Researcher: The target is a DUF3892 domain-containing protein from Lentilactobacillus hilgardii: MEYQIIAIHLNQRSKSKKITKVRLSNGEVQTAFLIAANLMNHDKYYYVIHDAASTKFPIKCDYTIYGTPFIKTVARDTNSKDDLLKLPKF

The starting nanobody, numbered sequentially along its chain, is: QVQLVEYGGGSVQAGGYLRLSCVASGSIFRGYVIGWYRQAPGKERELVASISSGGTILYADSVKGRFTISRDNAKNTVYLQMNSLKPEDTAVYYCAAFDIEELEISYWGQGTQVTVSS

Backbone model:
Amino acid sequence: MEYQIIAIHLNQRSKSKKITKVRLSNGEVQTAFLIAANLMNHDKYYYVIHDAASTKFPIKCDYTIYGTPFIKTVARDTNSKDDLLKLPKF
Amino acid sequence: QVQLVEYGGGSVQAGGYLRLSCVASGSIFRGYVIGWYRQAPGKERELVASISSGGTILYADSVKGRFTISRDNAKNTVYLQMNSLKPEDTAVYYCAAFDIEELEISYWGQGTQVTVSS
Repeated sequence: MEYQIIAIHLNQRSKSKKITKVRLSNGEVQTAFLIAANLMNHDKYYYVIHDAASTKFPIKCDYTIYGTPFIKTVARDTNSKDDLLKLPKF
Repeated sequence: QVQLVEYGGGSVQAGGYLRLSCVASGSIFRGYVIGWYRQAPGKERELVASISSGGTILYADSVKGRFTISRDNAKNTVYLQMNSLKPEDTAVYYCAAFDIEELEISYWGQGTQVTVSS
């Protein structure tokens, strides 16, 4: 399956704010835990920025020192801003 | 008060199997993702497998295909079936409850030793 992320939820306790839930274009809200499991099953997740003919930007999971997953963009440039963090928040 | 209790550790030869149990309080069982972690001597504690209240499962790559995590909602218990055990699996195994929305471990069990000899 391929899913479009349209909004993000940030954890509330960390100053470095991590993405722990997302809203998909199909209306579903998924946790980073479910997304991590789905990525291991070869599902794909993407977001878009400011373009109706849109480039799909991939995401990945990263993990805390305790192995709890959170969502981040796949970095392609050392000077790029994290455009995933610019999506609407909920 | 004790929130998570591990059972089922022991010694086995390589190629053997063990089944671990993690018994949780009902509120922890329903409210958290339950995971198995392990710590070998001189190494950092690492995630082995975890299962959400909805039944979504994650495995570490090193155990995928050999270990199976499952849950029994009637008993508030999460199991780890460990097959095809290797000496590298030797560690103290901990049950843990973590809050996936706040990215933290809220409770740890006391640990149970697993020893796999060649």

Modeller: All structures and binding effects here are computed from a model rather than measured.

Researcher: The first variant is T56D+L58F, in CDR2. The binder's Thr56 touches the target's Phe33 and Leu34, and its Leu58 lies against target Phe33, Ala36, Ala37 and Met40. If I drop it, do I miss a better binder?

Modeller: No, predicted binding falls sharply, and the starting design remains the template. The variant cannot be placed reliably on the target. A charge and a bulky ring may fit this nonpolar helix poorly, but their effects can't be separated.

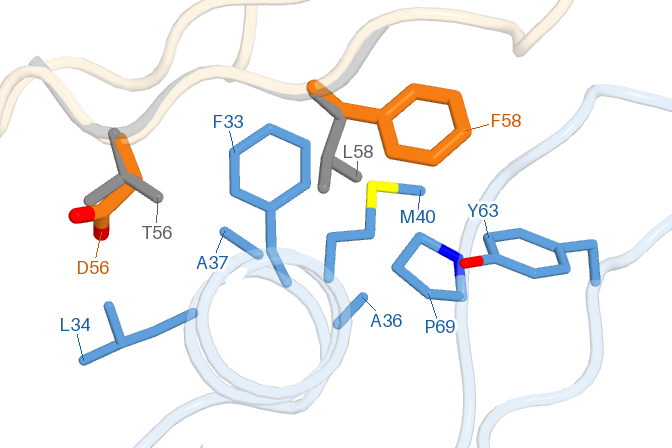
T56D+L58F is overlaid on the earlier pose near target Phe33, Leu34, Ala36, Ala37 and Met40, with old side chains gray, new ones orange and target residues blue. The close-ups each come from a single predicted structure, whose polar contacts are dashed; a bond that most other predictions lack is treated as absent in the text.

Researcher: In CDR3, Phe98 rests against the target's Phe33 and Thr68. Does F98R improve complementarity?

Modeller: Yes, predicted binding improves greatly, and this becomes the template. Arg98 gives up target Phe33 but keeps touching Thr68 and hydrogen-bonds to it. The binder's Leu103 also trades target Thr20 and Phe70 for Asn11 and a backbone hydrogen bond to Thr68. A long hydrogen-bond donor probably suits that threonine better than a ring does.

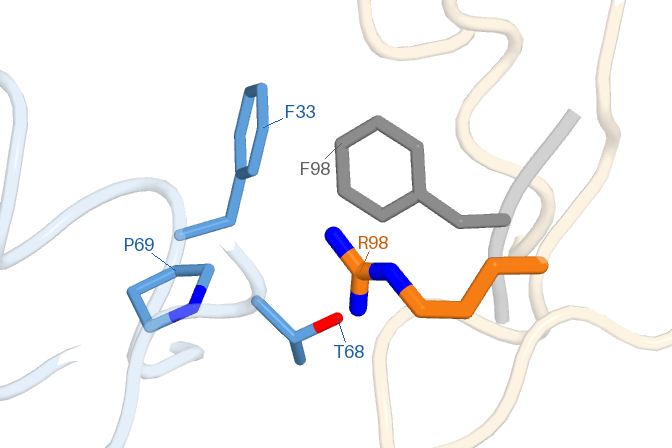
F98R is shown with target Phe33, Thr68 and Pro69.

Researcher: Glu101 in CDR3 lies along the target's Lys21, forms a salt bridge with it, and hydrogen-bonds through its backbone to target Thr20. Is E101D a downgrade?

Modeller: Yes, a large one in the predictions, so Glu101 stays. Asp101 makes the same contacts, so they don't explain the loss. Perhaps its shorter side chain offers too little nonpolar surface to the lysine's hydrocarbon stem.

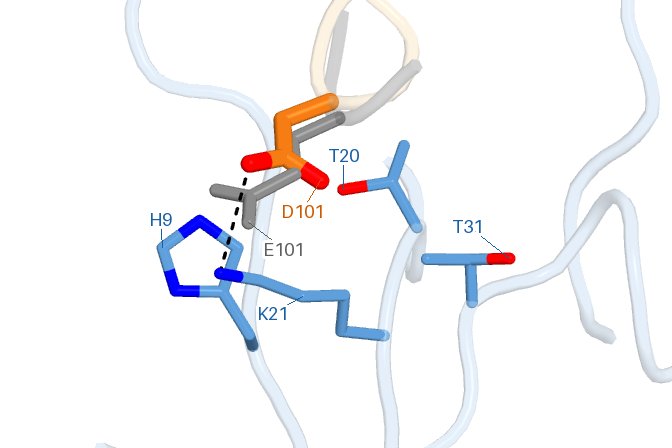
E101D is shown with target His9, Thr20, Lys21 and Thr31.

Researcher: The binder's Val33, in CDR1, touches the target's Phe33. Would leaving out V33I cost me a better binder?

Modeller: No, leave it out; computed binding is far weaker. Ile33 still meets the ring, and the binder's Leu103 regains target Phe70, so no lost contact accounts for it. There may be no room for an extra carbon.

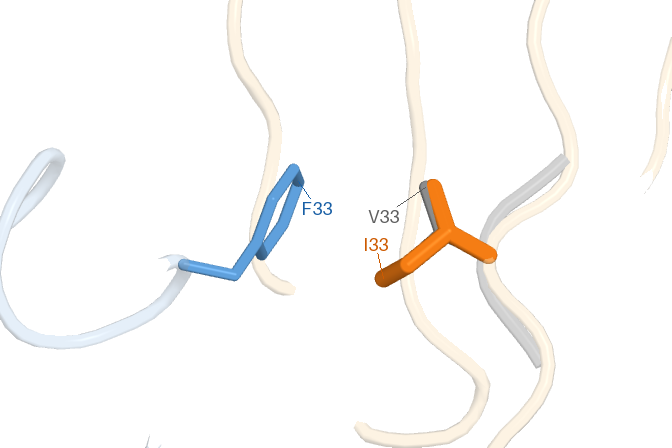
V33I is shown beside target Phe33.

Researcher: Ser52 in CDR2 touches the target's Phe33, while Ser106 in CDR3 only grazes target Arg13. Does S52D+S106D make a better match?

Modeller: Yes, modelled binding improves, and both substitutions join the template. Asp52 keeps the ring contact, and Asp106 forms a salt bridge with target Arg13. That charge pairing is a plausible cause, though this variant can't credit either substitution alone.

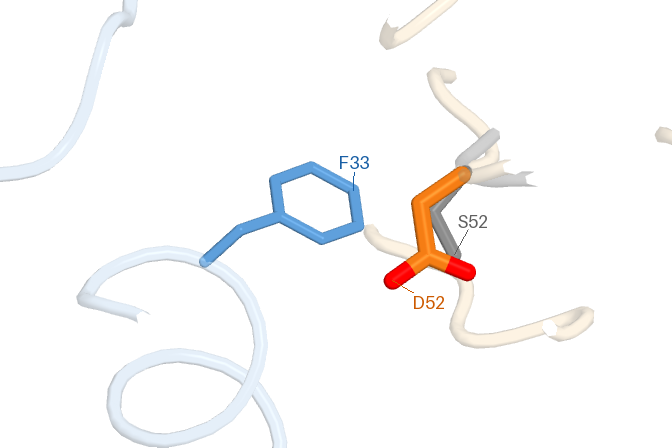
S52D is shown beside target Phe33.

Researcher: Ile51 in CDR2 makes only glancing contact with the target's Phe33. Should I count I51S as a step down?

Modeller: No, it is predicted to be a lateral move, and the template keeps Ile51. Ser51 is just as peripheral, which suggests this side chain contributes little to the interface.

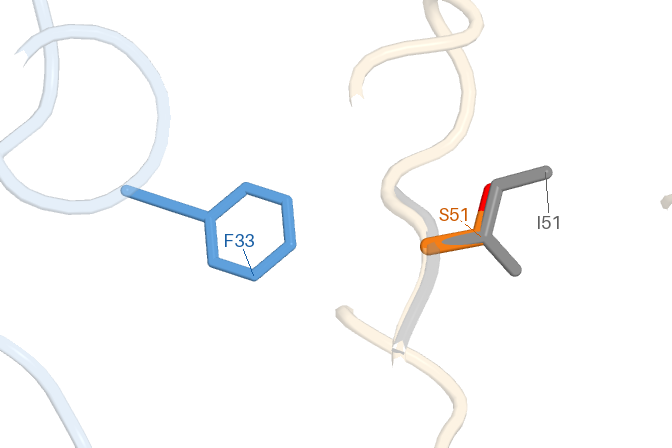
I51S is shown with target Phe33.

Researcher: Ser50 in CDR2 sits against the target's Phe33, and Ile100 in CDR3 touches target Thr31 and Phe33. Would I miss an improvement by dropping S50V+I100L?

Modeller: No, expected binding declines steeply, so neither is kept. Both new residues retain those partners, and the binder's Leu103 picks up target Phe70. The contacts don't explain the decline, though either change of shape could crowd target Phe33.

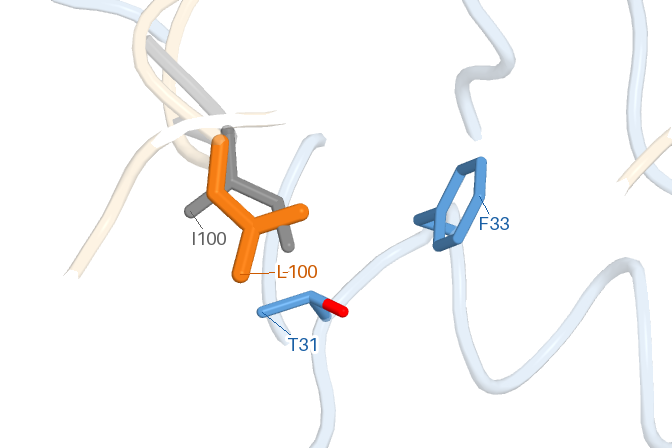
I100L is shown with target Thr31 and Phe33 in the S50V+I100L variant.

Researcher: Then take I100L alone, at that same contact with target Thr31 and Phe33. Does it improve the fit?

Modeller: No, predicted binding worsens, and Ile100 stays. Leu100 reaches the same residues, so isoleucine's branch near the backbone may simply fit better. The loss is smaller than for the pair, which suggests S50V does harm of its own there.

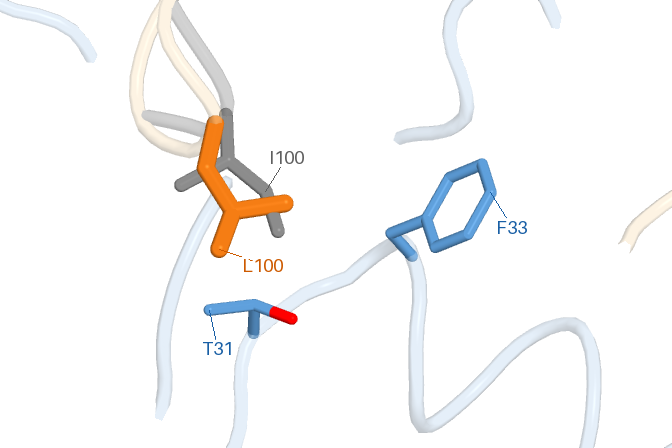
I100L alone is shown with target Thr31 and Phe33.

Researcher: Glu104 in CDR3 now just brushes the target's Ser14. Is E104M a downgrade?

Modeller: No, computed binding is about the same, and the template is unchanged. Met104 finds no lasting partner on the target. This side chain probably faces mostly solvent, where its charge matters little.

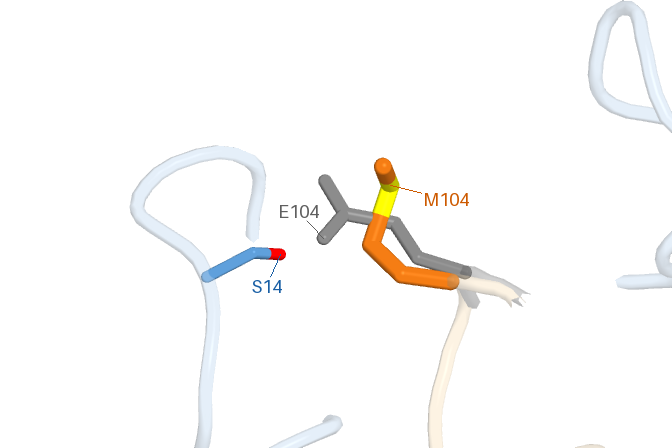
E104M is shown near target Ser14.

Researcher: The binder's Leu103 touches target Asn11, Lys18 and Thr64, and its backbone hydrogen-bonds to Thr68. The binder's Asp106 pairs with target Arg13. I'm tempted to drop L103I+D106S. Would I lose a better binder?

Modeller: No, drop it; modelled binding declines. Ile103 keeps the hydrogen bond and target Asn11 and Lys18, but exchanges Thr64 for Ser14 and Thr68. Ser106 loses the salt bridge, and the binder's Ile105 leaves target Tyr66. The result fits a useful role for Asp106, but the altered packing could also be responsible.

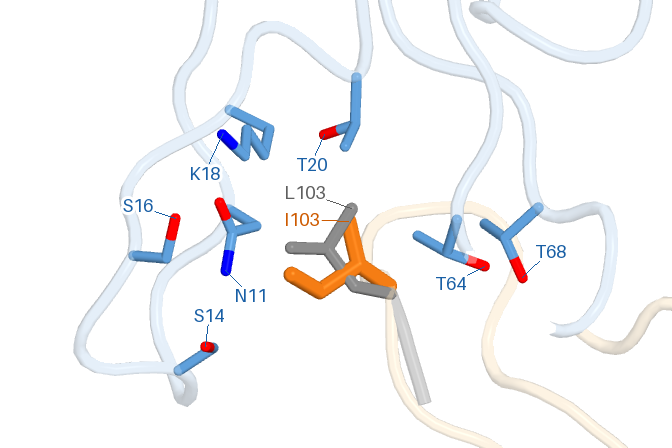
L103I is shown with target Asn11, Ser14, Lys18, Thr64 and Thr68.

Researcher: Back to the binder's Glu101, with its salt bridge to target Lys21 and backbone bond to Thr20. Does E101L improve complementarity?

Modeller: Yes, predicted binding improves, and Leu101 enters the template. The salt bridge goes, while the backbone bond and the contact with target Lys21 remain. Taken with E101D, this suggests that covering the lysine's nonpolar stem matters more than pairing with its charge. Exposed salt bridges often gain little, because both partners must shed water.

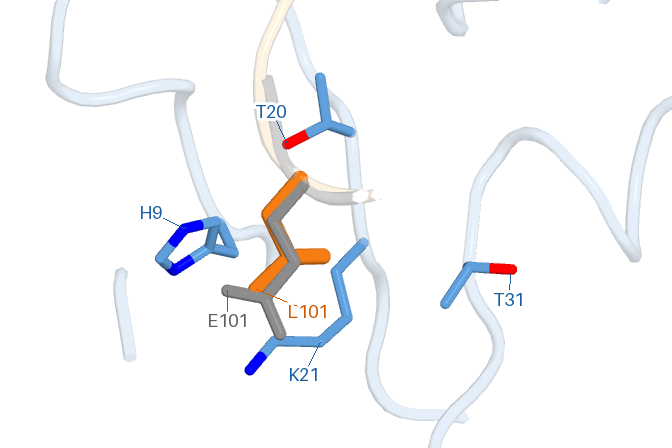
E101L is shown with target His9, Thr20, Lys21 and Thr31.

Researcher: The binder's Ser50 still meets target Phe33, and its Ile100 meets target Thr31 and Phe33. Is S50G+I100S a step down from the template?

Modeller: Yes, it is expected to bind less well and isn't carried forward. Gly50 hardly reaches target Phe33, and Ser100 only skims target Thr20 and Thr31. Shrinking both probably leaves the ring poorly covered, though I can't apportion the loss.

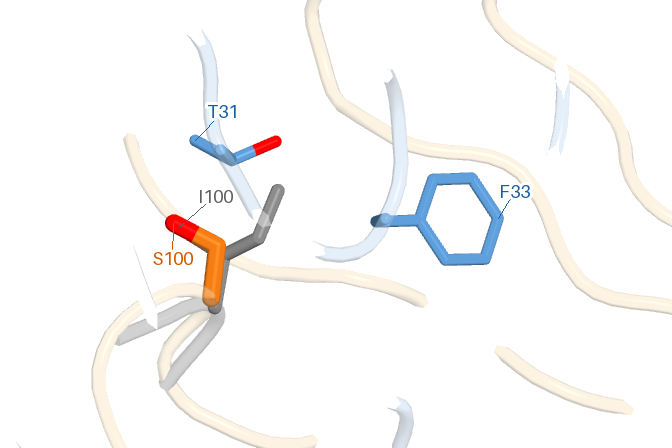
I100S is shown with target Thr31 and Phe33.

Researcher: Glu102 in CDR3 lies against the target's Asn11, Gln12 and Arg13. It hydrogen-bonds to the backbone of the latter two and forms a salt bridge with Arg13. Would skipping E102R mean missing a better binder?

Modeller: No, skip it; computed binding drops sharply. Arg102 loses those bonds and puts a positive charge beside target Arg13. The binder's Asp106 also loses its salt bridge, and its Leu101 now touches target Thr20 without the hydrogen bond. Repulsion, on top of the missing bonds, likely unsettles CDR3.

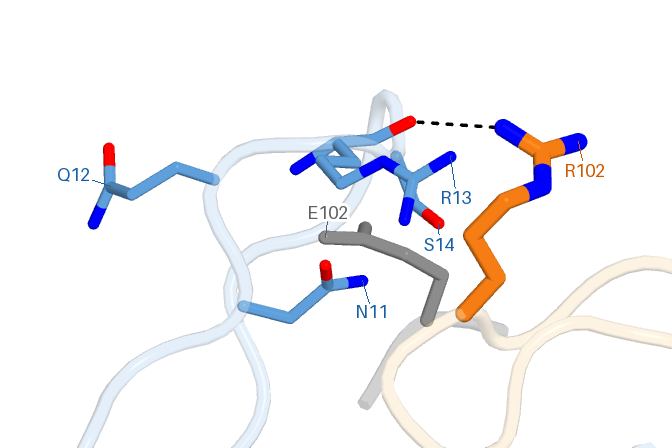
E102R is shown with target Asn11, Gln12, Arg13 and Ser14.

Researcher: The binder's Leu58 covers target Phe33, Ala36, Ala37 and Met40. Does L58R suit that surface better?

Modeller: No, predicted binding is far worse, so Leu58 stays. The pose shifts, and Arg58 holds no stable contact. The binder's Leu47 leaves target Gly67, and its Glu102 no longer rests against target Gln12. This nonpolar patch seems to need a compact hydrophobic side chain, which also fits the earlier variant carrying L58F.

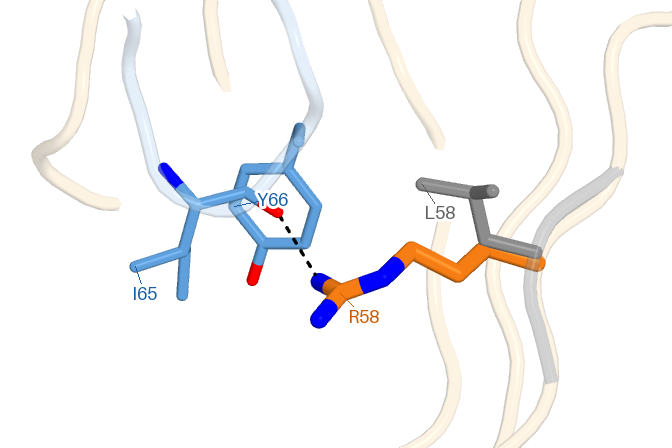
L58R is shown near target Ile65 and Tyr66, with the old binder overlaid on the new pose.

Researcher: What about E102Y, replacing the glutamate that bonds to the target's Gln12 and Arg13? Is that a downgrade?

Modeller: Yes, a large one in the model, and Glu102 stays. Tyr102 touches both residues but makes neither the hydrogen bonds nor the salt bridge. The binder's Leu103 trades target Asn11 for closer contact with Thr68. Since a neutral residue also fares badly, the carboxylate's own bonds probably matter, beyond just avoiding repulsion.

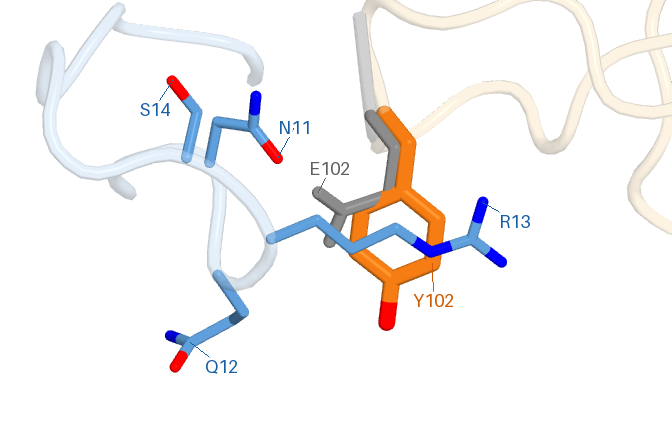
E102Y is shown with target Asn11, Gln12, Arg13 and Ser14.

Researcher: The binder's Arg98 touches and hydrogen-bonds to target Thr68. Its Leu103 meets target Asn11, Lys18 and Thr64, with a backbone bond to Thr68. If I drop R98K+L103M, do I miss a better binder?

Modeller: No, expected binding declines, and the template stands. Lys98 still touches target Thr68 but loses the hydrogen bond. Met103 keeps its backbone bond while exchanging target Thr64 for Thr68 and Phe70. Positive charge alone may not replace arginine's bonding geometry, but methionine could share the blame.

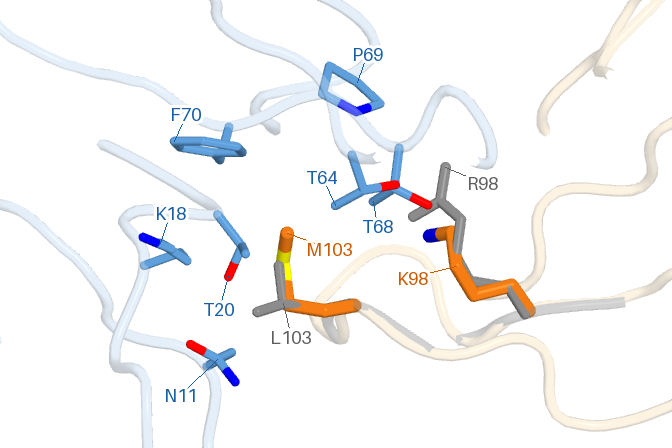
R98K+L103M is shown with target Asn11, Lys18, Thr64, Thr68 and Phe70.

Researcher: Which design is best overall?

Modeller: It carries S52D+F98R+E101L+S106D and is predicted to bind far better than the start, with a confidently modelled interface. Its sequence is: QVQLVEYGGGSVQAGGYLRLSCVASGSIFRGYVIGWYRQAPGKERELVASIDSGGTILYADSVKGRFTISRDNAKNTVYLQMNSLKPEDTAVYYCAARDILELEIDYWGQGTQVTVSS

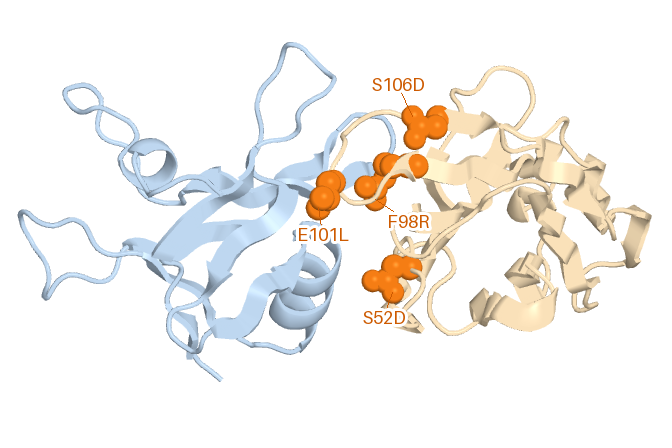
The whole final complex shows the target in pale blue and the binder in pale orange, with side chains that differ from the start as orange spheres.

Researcher: So what does this target want from a binder?

Modeller: The predictions favor a snug fit around target Phe33 and its helix, from the binder's Val33, Ser50, Asp52, Thr56, Leu58 and Ile100. Variants that enlarge, reshape or shrink side chains there mostly fare worse, and a long, charged residue at binder position 58 is especially disfavored.

Around target Arg13, they favor acidic residues. The binder's Glu102 also bonds to the target loop's backbone, while its Asp99 and Asp106 add salt bridges. Avoid arginine or tyrosine at binder position 102. Beside target Lys21, however, leucine at binder position 101 is preferred to either acid, especially aspartate.

At target Thr68, they favor hydrogen bonds from the binder's Arg98 and the backbone of its Leu103, although leucine's own advantage isn't isolated. The binder's Tyr37, Ile105 and Trp108 meet target Tyr66, and its Leu47 meets target Gly67, but none of these is varied. Binder positions 51 and 104 look tolerant, with little predicted effect on binding from the substitutions tried.